# Fitting an antibody to a helix and its exit loop

How does an antibody grip a helix whose exposed face is largely polar? The site on this bacterial bis(5'-adenosyl)-triphosphatase mixed glutamines and charged residues with small hydrophobic patches, then ran into a loop. Water already serves polar groups well, so a binder that covers them has to compensate with hydrogen bonds and a close fit.

The target: MRCPFCSPALDQAQVILENVHCLFLQQPEPVLIGSGLIIPRQHRETLFDLTGEEWEATFSLLTQAKALLDQRYAPAGYNIGWNCGQVGGQEVFHAHLHVIPRYQDEPLAGKGIRYWLKQDSNKRSR

The starting antibody Fv: VH: QITLKESGPTLVKPTQTLTLTCTVSGFSLTEEGVNWIRQPPGKALEWLGVIAVNDNKRYNAAFMSRLTITKDNSKNQVVLTMNNMDPVDTATYYCARNDFEKSILAFVYWGQGTLVTVSS VL: DIQMTQSPSSLSASVGDRVTITCKASQDISNFLAWYQQKPGKAPKLLIYDASSRFTGVPDRFSGSGYGTDFTFTISSLQPEDIATYFCQQYYKPPFTFGQGTKLEIK

Predicted starting complex, target first:
Amino acid sequence: MRCPFCSPALDQAQVILENVHCLFLQQPEPVLIGSGLIIPRQHRETLFDLTGEEWEATFSLLTQAKALLDQRYAPAGYNIGWNCGQVGGQEVFHAHLHVIPRYQDEPLAGKGIRYWLKQDSNKRSR
Amino acid sequence: QITLKESGPTLVKPTQTLTLTCTVSGFSLTEEGVNWIRQPPGKALEWLGVIAVNDNKRYNAAFMSRLTITKDNSKNQVVLTMNNMDPVDTATYYCARNDFEKSILAFVYWGQGTLVTVSS
Amino acid sequence: DIQMTQSPSSLSASVGDRVTITCKASQDISNFLAWYQQKPGKAPKLLIYDASSRFTGVPDRFSGSGYGTDFTFTISSLQPEDIATYFCQQYYKPPFTFGQGTKLEIK
């Protein structure tokens, strides 16, 4: 399958910030307002495949993205995370860091990334 | 052409409420947030707060108890309300914005400012 | 709050001189630092953003450098129209804070 985050498939209108190794992408999002992705320019399948330089560039761009999102949306907090592998919920195998602003008036305000995973319905039947 | 212009009273008595309007042109308030910044005579600029594109607000904690920022997207107006004015609040009040499209987080566009004097 | 300390508070120099103004942040602000020019009775104008990036239309004689806590603003060859007050500003985190300003005069 063609990777949607690689050139030429990547929609350049989604690119909001960039540095030497990484891009910050956004699309309009009606529920997770202001959410976006940080991706390496080079195709890497998971974060574990990033080079040291790509790791440093990811953090640098995340700092810029946070400053931008703080000014644009004034969020009350963030969830920052990777889904790695199909079982972890990864659907596109080009490494992407989720940057998710959170707002005080959300019905789920105060619930973190582990909340739904810890539900009794997710217990394994051993 | 992107412009911001502050309007409102130039004289306010102590304890009164100040209401200032920032009228914007050349952009939509759904595209960029608007900040309020003031400058007391001869002193440093002080950031007061912002109203973001999604109507979320953030205020400087030093002013938070008496400050309200609202907007009307259809009128291209952002309104600053500051209660219980005191002579130390005498300042030039500016509205300003950054430039999201160019990824510039510094304040790129400023209004001309309006001097508000608080005295008996 | 992040305190921004400028030095000097005032400065007198001749046309053609190299002028240097410093700004120190009370904590690490990465490169989220801007420099503004403000003439009497006017709003500030952005000169430098991200510590070293020159804003569109700003003459080459204006430059900035620094990272973390220590920042420098330079006018390489002072011109008569550069009489103004100059401010640094951090935008690393709210509340966004400004230096107290440096008043620049021509001898």

All structures and binding effects were computed predictions, not measurements. I'll mark antibody residues HC or LC, for heavy or light chain, and number each chain sequentially. Each round was compared with the baseline, the best design up to that point.

At the outset, the HC loops gathered around target Q71, R72 and Y73 at the helix's end, while the LC reached back to target T63.

## Round 1: HC E31D/R58K and LC F32L

These three mutations together ranked higher and became the baseline. HC D31 kept a backbone hydrogen bond to target R72, while HC K58 lost the arginine's bond to the backbone of target P75. LC L32 still lay against target T63 and Q64 but gave up A67. Lost contacts hardly explain a gain; perhaps leucine sat more comfortably on the helix than a rigid ring.

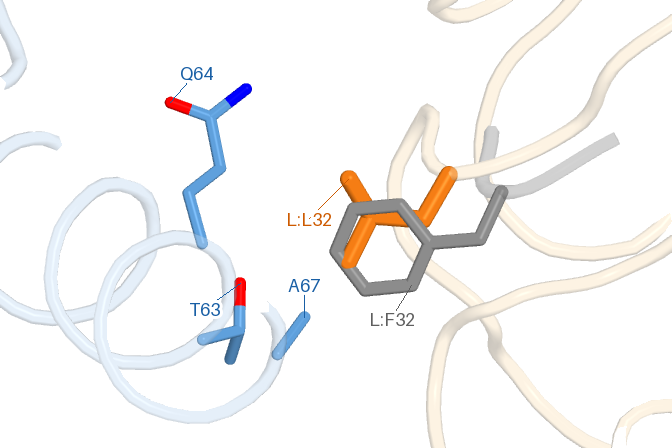
LC F32L, with the old side chain gray, the new one orange, and target T63, Q64 and A67 blue. Dashes in these pictures mark polar contacts in a single prediction; the discussion ignores those that don't recur across predictions.

## Round 2: HC F100L and LC L32S

This pair ranked lower and was dropped. HC L100 still met target R72 but no longer reached L68. LC S32 only grazed target Q64, although LC S30 gained a hydrogen bond to target S60. Both mutations removed hydrophobic cover from the helix, so either could have been responsible.

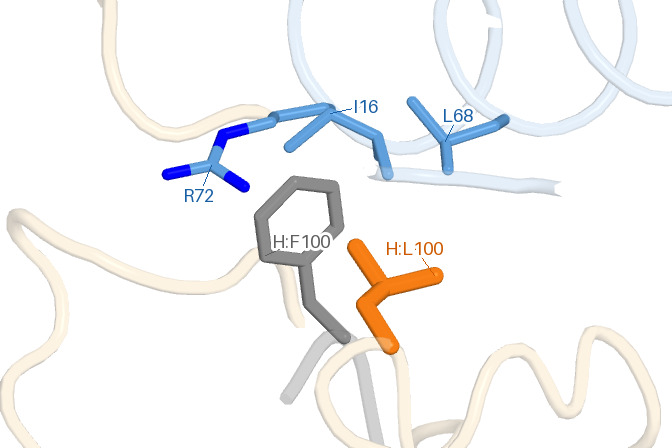
HC F100L beside target I16, L68 and R72.

## Round 3: HC N56A

Alanine here left the ranking about level, and the baseline stood. It kept the contact with target A74 but lost the asparagine's hydrogen bond to the backbone of target Y73. Apparently that bond was worth little on balance.

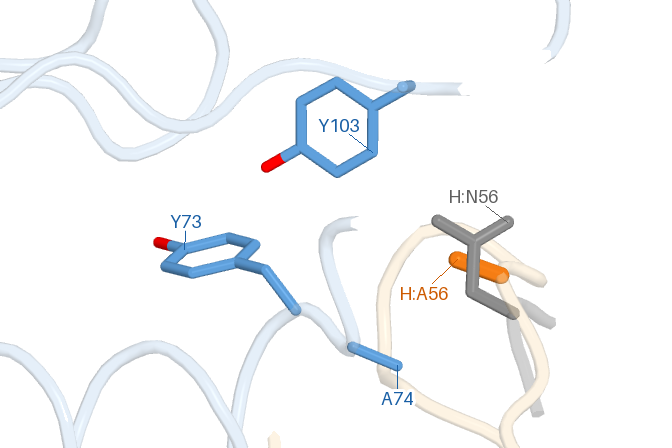
HC N56A with target Y73, A74 and Y103.

## Round 4: LC L32F

With phenylalanine restored, the design ranked lower, so leucine stayed. Notice that the ring regained target A67 while keeping T63 and Q64. More contact was therefore no guarantee of a better design, and this lone reversal suggests that leucine contributed to the first round's gain.

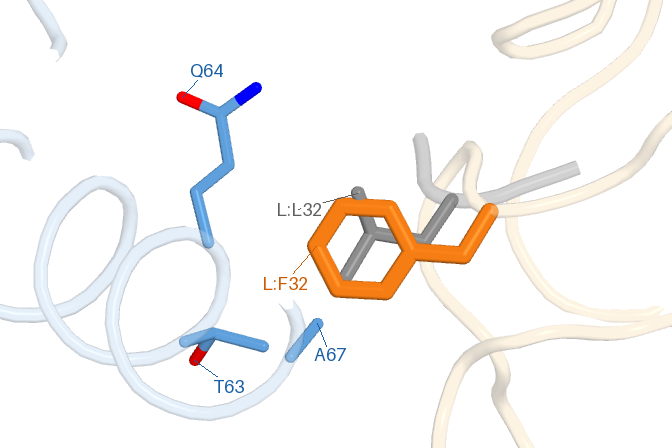
LC L32F against target T63, Q64 and A67.

## Round 5: HC A52Y/S103L and LC Y91Q

This combination ranked far lower and was discarded. The complex could not be modelled reliably, so we have only the old contacts. HC A52 had rested on target Y73, HC S103 had bonded to the backbone of target I16, and LC Y91 had skimmed target A67 and Q71. Tyrosine may have overfilled the alanine's space, though the other mutations remain suspects.

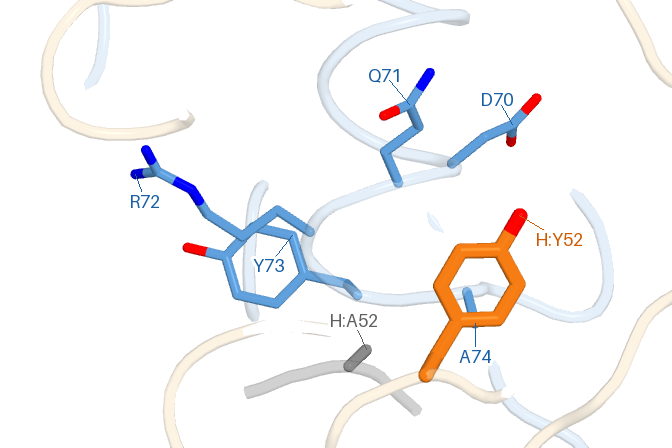
HC A52Y with target residues D70 through A74.

## Round 6: HC A52L and LC S30R/Y92N

These mutations also ranked far lower, with no dependable binding arrangement, and were dropped. In the baseline, LC S30 had lightly touched target S60 and T63, and LC Y92 had leaned on T63. This round and the previous one both enlarged HC A52, which suggests crowding near target Y73 without proving it.

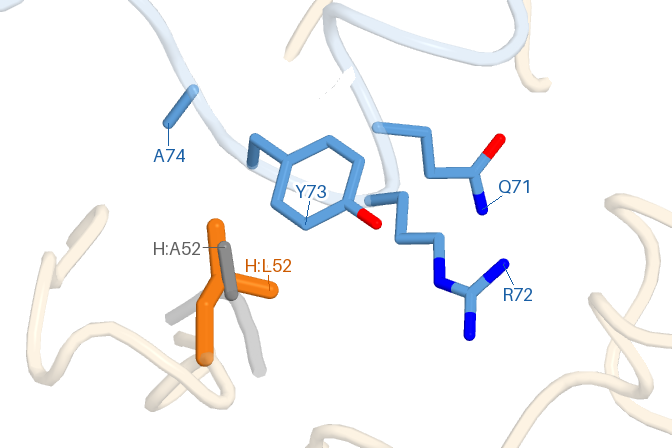
HC A52L with target Q71, R72, Y73 and A74.

## Round 7: LC S30F/L32D/F96I

The baseline held, since this trio ranked lower. LC F30 found target E56, F59 and S60, and LC D32 replaced packing with hydrogen bonds to target T63 and Q64. But look at target Q71: LC I96 scarcely reached it, and its bonds to HC N98 and the HC L105 backbone vanished, although HC N35 supplied another. Disturbing that glutamine, or stripping water from the new aspartate, may have outweighed the added contacts.

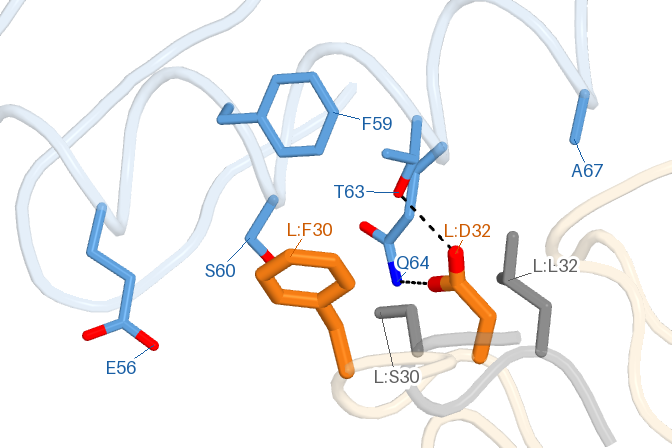
LC S30F/L32D along target E56, F59, S60, T63, Q64 and A67.

## Round 8: HC V53Y/K57I and LC F96Q

The result was roughly a tie, and nothing was kept. HC Y53 still covered target R72 and Y73 but lost valine's backbone-to-backbone bond with R72, and HC N54 let go of Y73. HC I57 remained peripheral, while LC Q96 only brushed target Q71. New contacts, including a salt bridge from HC E32 to target R72, may have offset the losses.

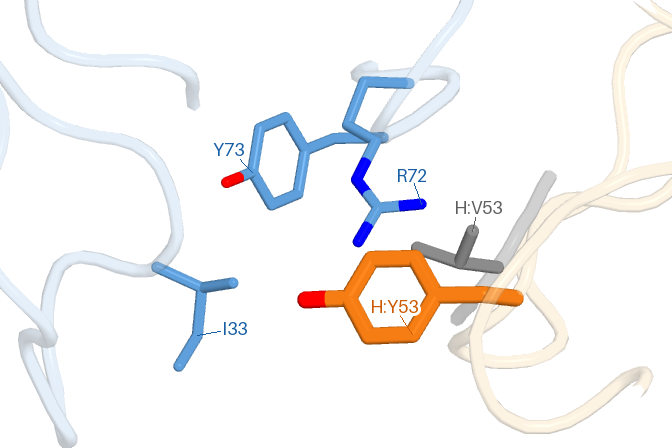
HC V53Y near target I33, R72 and Y73.

## Round 9: HC D31E

Returning to glutamate made little difference, so aspartate remained. Both bonded to target R72 through their own backbone, which would explain the indifference to side-chain length.

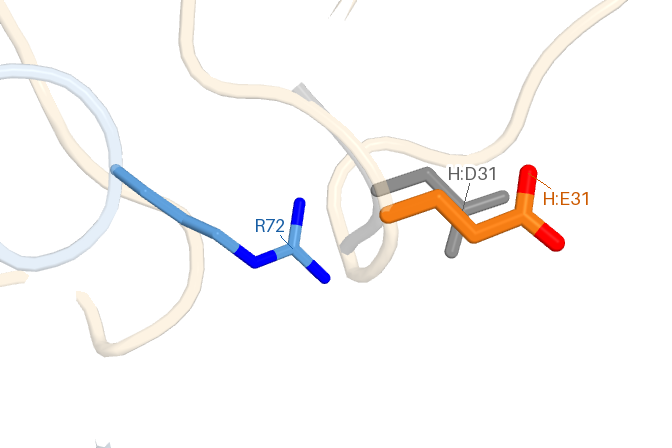
HC D31E next to target R72.

## Round 10: HC A52G/A106G

The double glycine design ranked higher and took over as baseline. Without its methyl group, HC G52 made only glancing contact with target R72, Y73 and A74. HC N54 and N56 lost their bonds to the backbone of target Y73. In exchange, HC N56 settled against target Y103, HC N98 against target Q71, and LC P94 against target D70.

Extra room at HC 52 may have let the antibody reseat, consistent with the poor showing of larger residues there. HC 106 had no steady target contact in either form, but could have affected loop shape, so the credit cannot be divided.

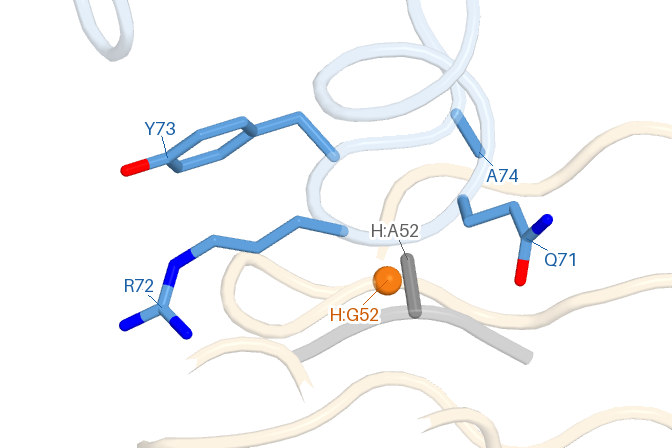
HC A52G facing target Q71, R72, Y73 and A74.

## Round 11: HC N56A

On this baseline, the mutation ranked higher and was adopted. Alanine preserved the packing against target A74 and Y103. Why the difference from round 3? The asparagine had since lost its hydrogen bond, so removing it plausibly spared the cost of partly burying an unpaired amide.

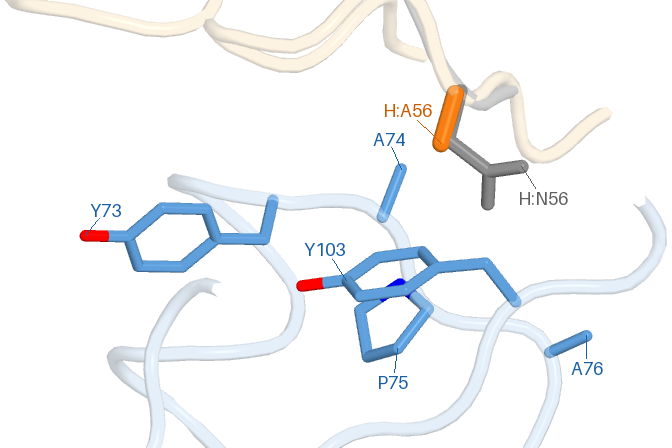
HC N56A with target Y73 through A76, and Y103.

## Round 12: LC Y92K

Lysine ranked about the same as tyrosine and was not retained. Either lay against target T63, suggesting that lysine's hydrocarbon stem could stand in for the ring.

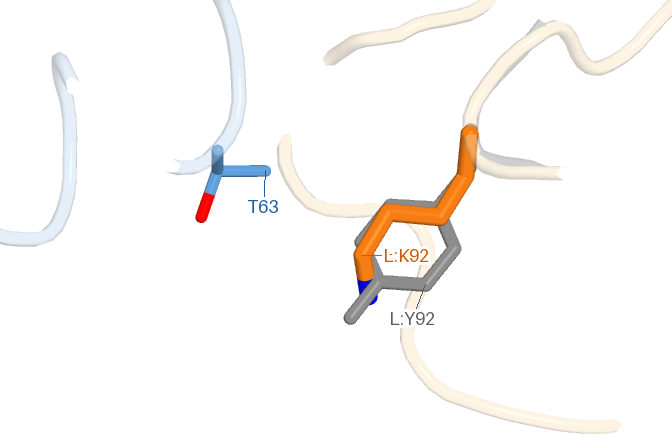
LC Y92K beside target T63.

## Round 13: HC N98P

The ranking hardly moved with proline, and the baseline kept asparagine. Proline surrendered both the hydrogen bond and the close packing with target Q71. The contacts don't explain that tolerance, though a stiffer loop might have compensated.

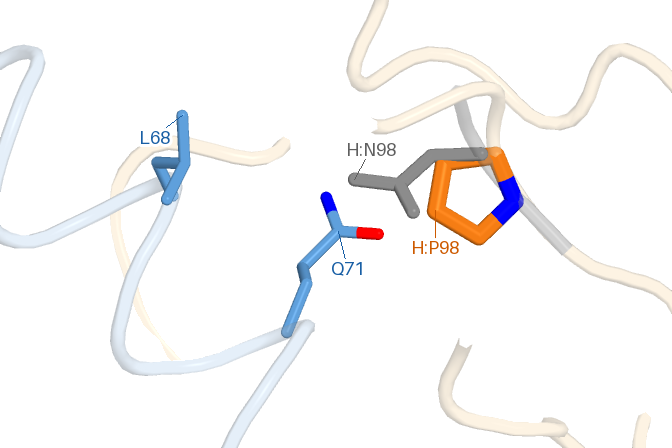
HC N98P near target L68 and Q71.

## Round 14: HC N54V/L105Q and LC N31S

This set came out about even and was left behind. HC V54 nestled against target I33 and Y103. HC Q105 retained leucine's packing on target A67 and L68 and its backbone bond to Q71, adding a bond to the L68 backbone. LC 31 stayed at the fringe of target Q64. The extra contacts brought no evident net benefit.

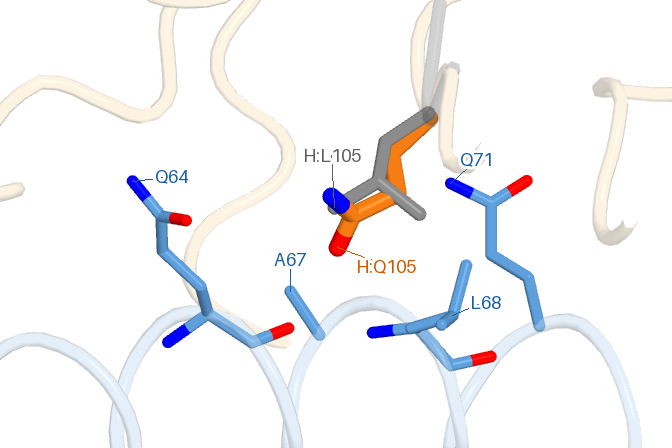
HC L105Q among target Q64, A67, L68 and Q71.

## Round 15: HC D31E

Glutamate again ranked level with aspartate, which stayed. The backbone bond to target R72 persisted, as it had before the neighboring loop changed.

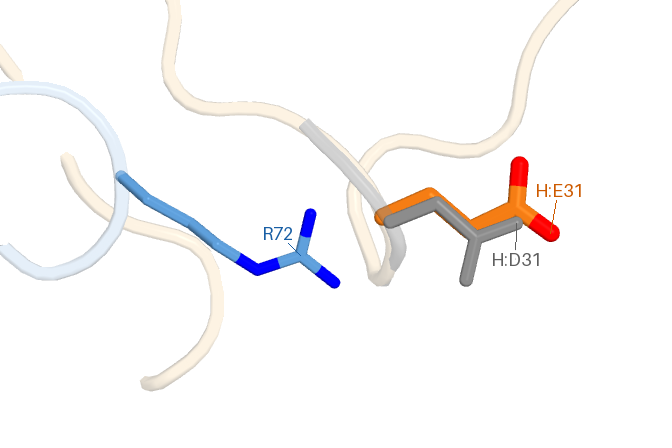
HC D31E alongside target R72.

## Round 16: HC G33P/N98P/S103T

Together, these mutations ranked higher and were carried forward. HC P33 pressed against target Q71 and R72, which glycine had scarcely touched. HC P98 gave up the bond to target Q71, and HC T103 lost the bond to the backbone of target I16. Meanwhile, HC F100 gained packing on target Q71, LC N31 bonded to target Q64, and LC L32 traded target T63 for A67.

Because HC N98P alone had been neutral, the new packing by HC P33 is an attractive explanation, but that mutation was never tested separately.

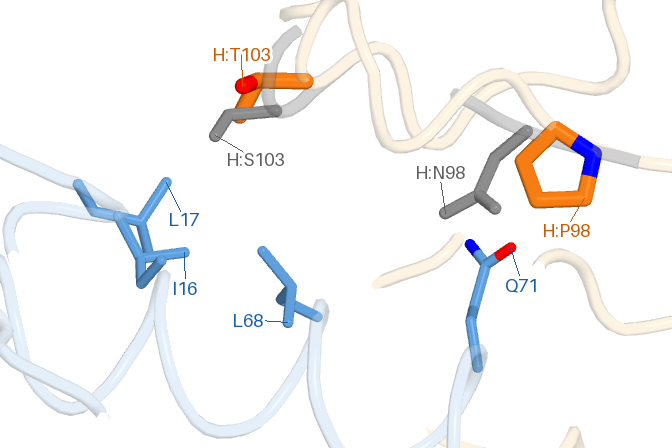
HC N98P/S103T with target I16, L17, L68 and Q71.

## Round 17: HC V53L/P98F and LC N31K

This variant ranked far lower and was rejected. HC L53 kept valine's contacts, HC F98 lay against target Q71, and LC K31 lost the hydrogen bond to target Q64. The antibody also shifted: HC N54 left target I33, and HC A56 moved from target A74 and Y103 onto Y73. The bulky phenylalanine may have forced that movement, although any of the mutations could have contributed.

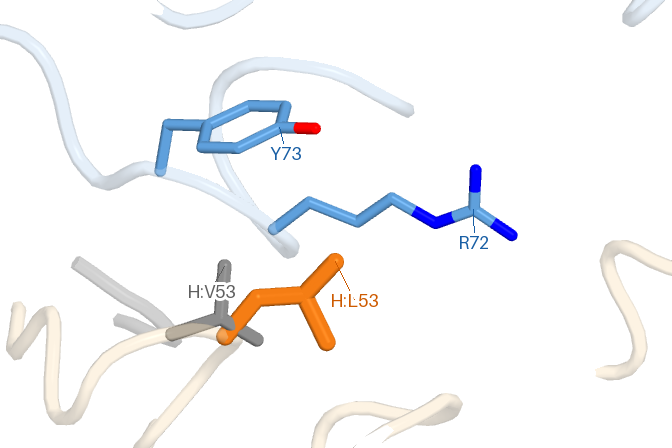
HC V53L against target R72 and Y73.

## HC E31D/G33P/A52G/N56A/R58K/N98P/S103T/A106G and LC F32L

The design from round 16 was the best overall. It ranked far higher than the start, and its interface was predicted with confidence.

Its sequence: VH: QITLKESGPTLVKPTQTLTLTCTVSGFSLTDEPVNWIRQPPGKALEWLGVIGVNDAKKYNAAFMSRLTITKDNSKNQVVLTMNNMDPVDTATYYCARPDFEKTILGFVYWGQGTLVTVSS VL: DIQMTQSPSSLSASVGDRVTITCKASQDISNLLAWYQQKPGKAPKLLIYDASSRFTGVPDRFSGSGYGTDFTFTISSLQPEDIATYFCQQYYKPPFTFGQGTKLEIK

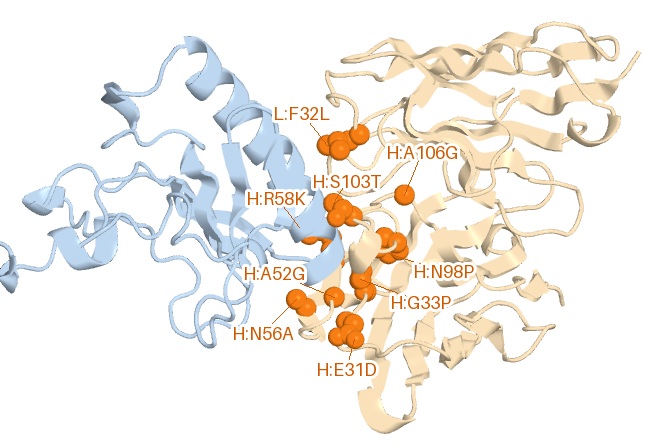
The whole final complex, with the target pale blue, the antibody pale orange, and side chains that differ from the start as orange spheres.

So what did this target want? The predictions favored close, largely nonpolar packing around the helix's end, secured by the antibody's backbone. HC P33, HC F100 and LC F96 surrounded target Q71, while HC L105 bonded to it through the backbone and covered target A67 and L68. HC D31 and V53 held target R72 through their backbones, and either acidic residue served at HC 31.

Around that core, the predictions favored modest side chains: leucine over phenylalanine at LC 32, glycine at HC 52 together with glycine at HC 106, and alanine at HC 56 once its hydrogen bond had gone. They disfavored combinations that put bulk at HC 52 or 98, or that made LC 32 polar while removing the ring at HC 100 or LC 96. Added contacts alone were a poor guide to predicted binding, and a neutral mutation could be worth revisiting after its neighbors changed.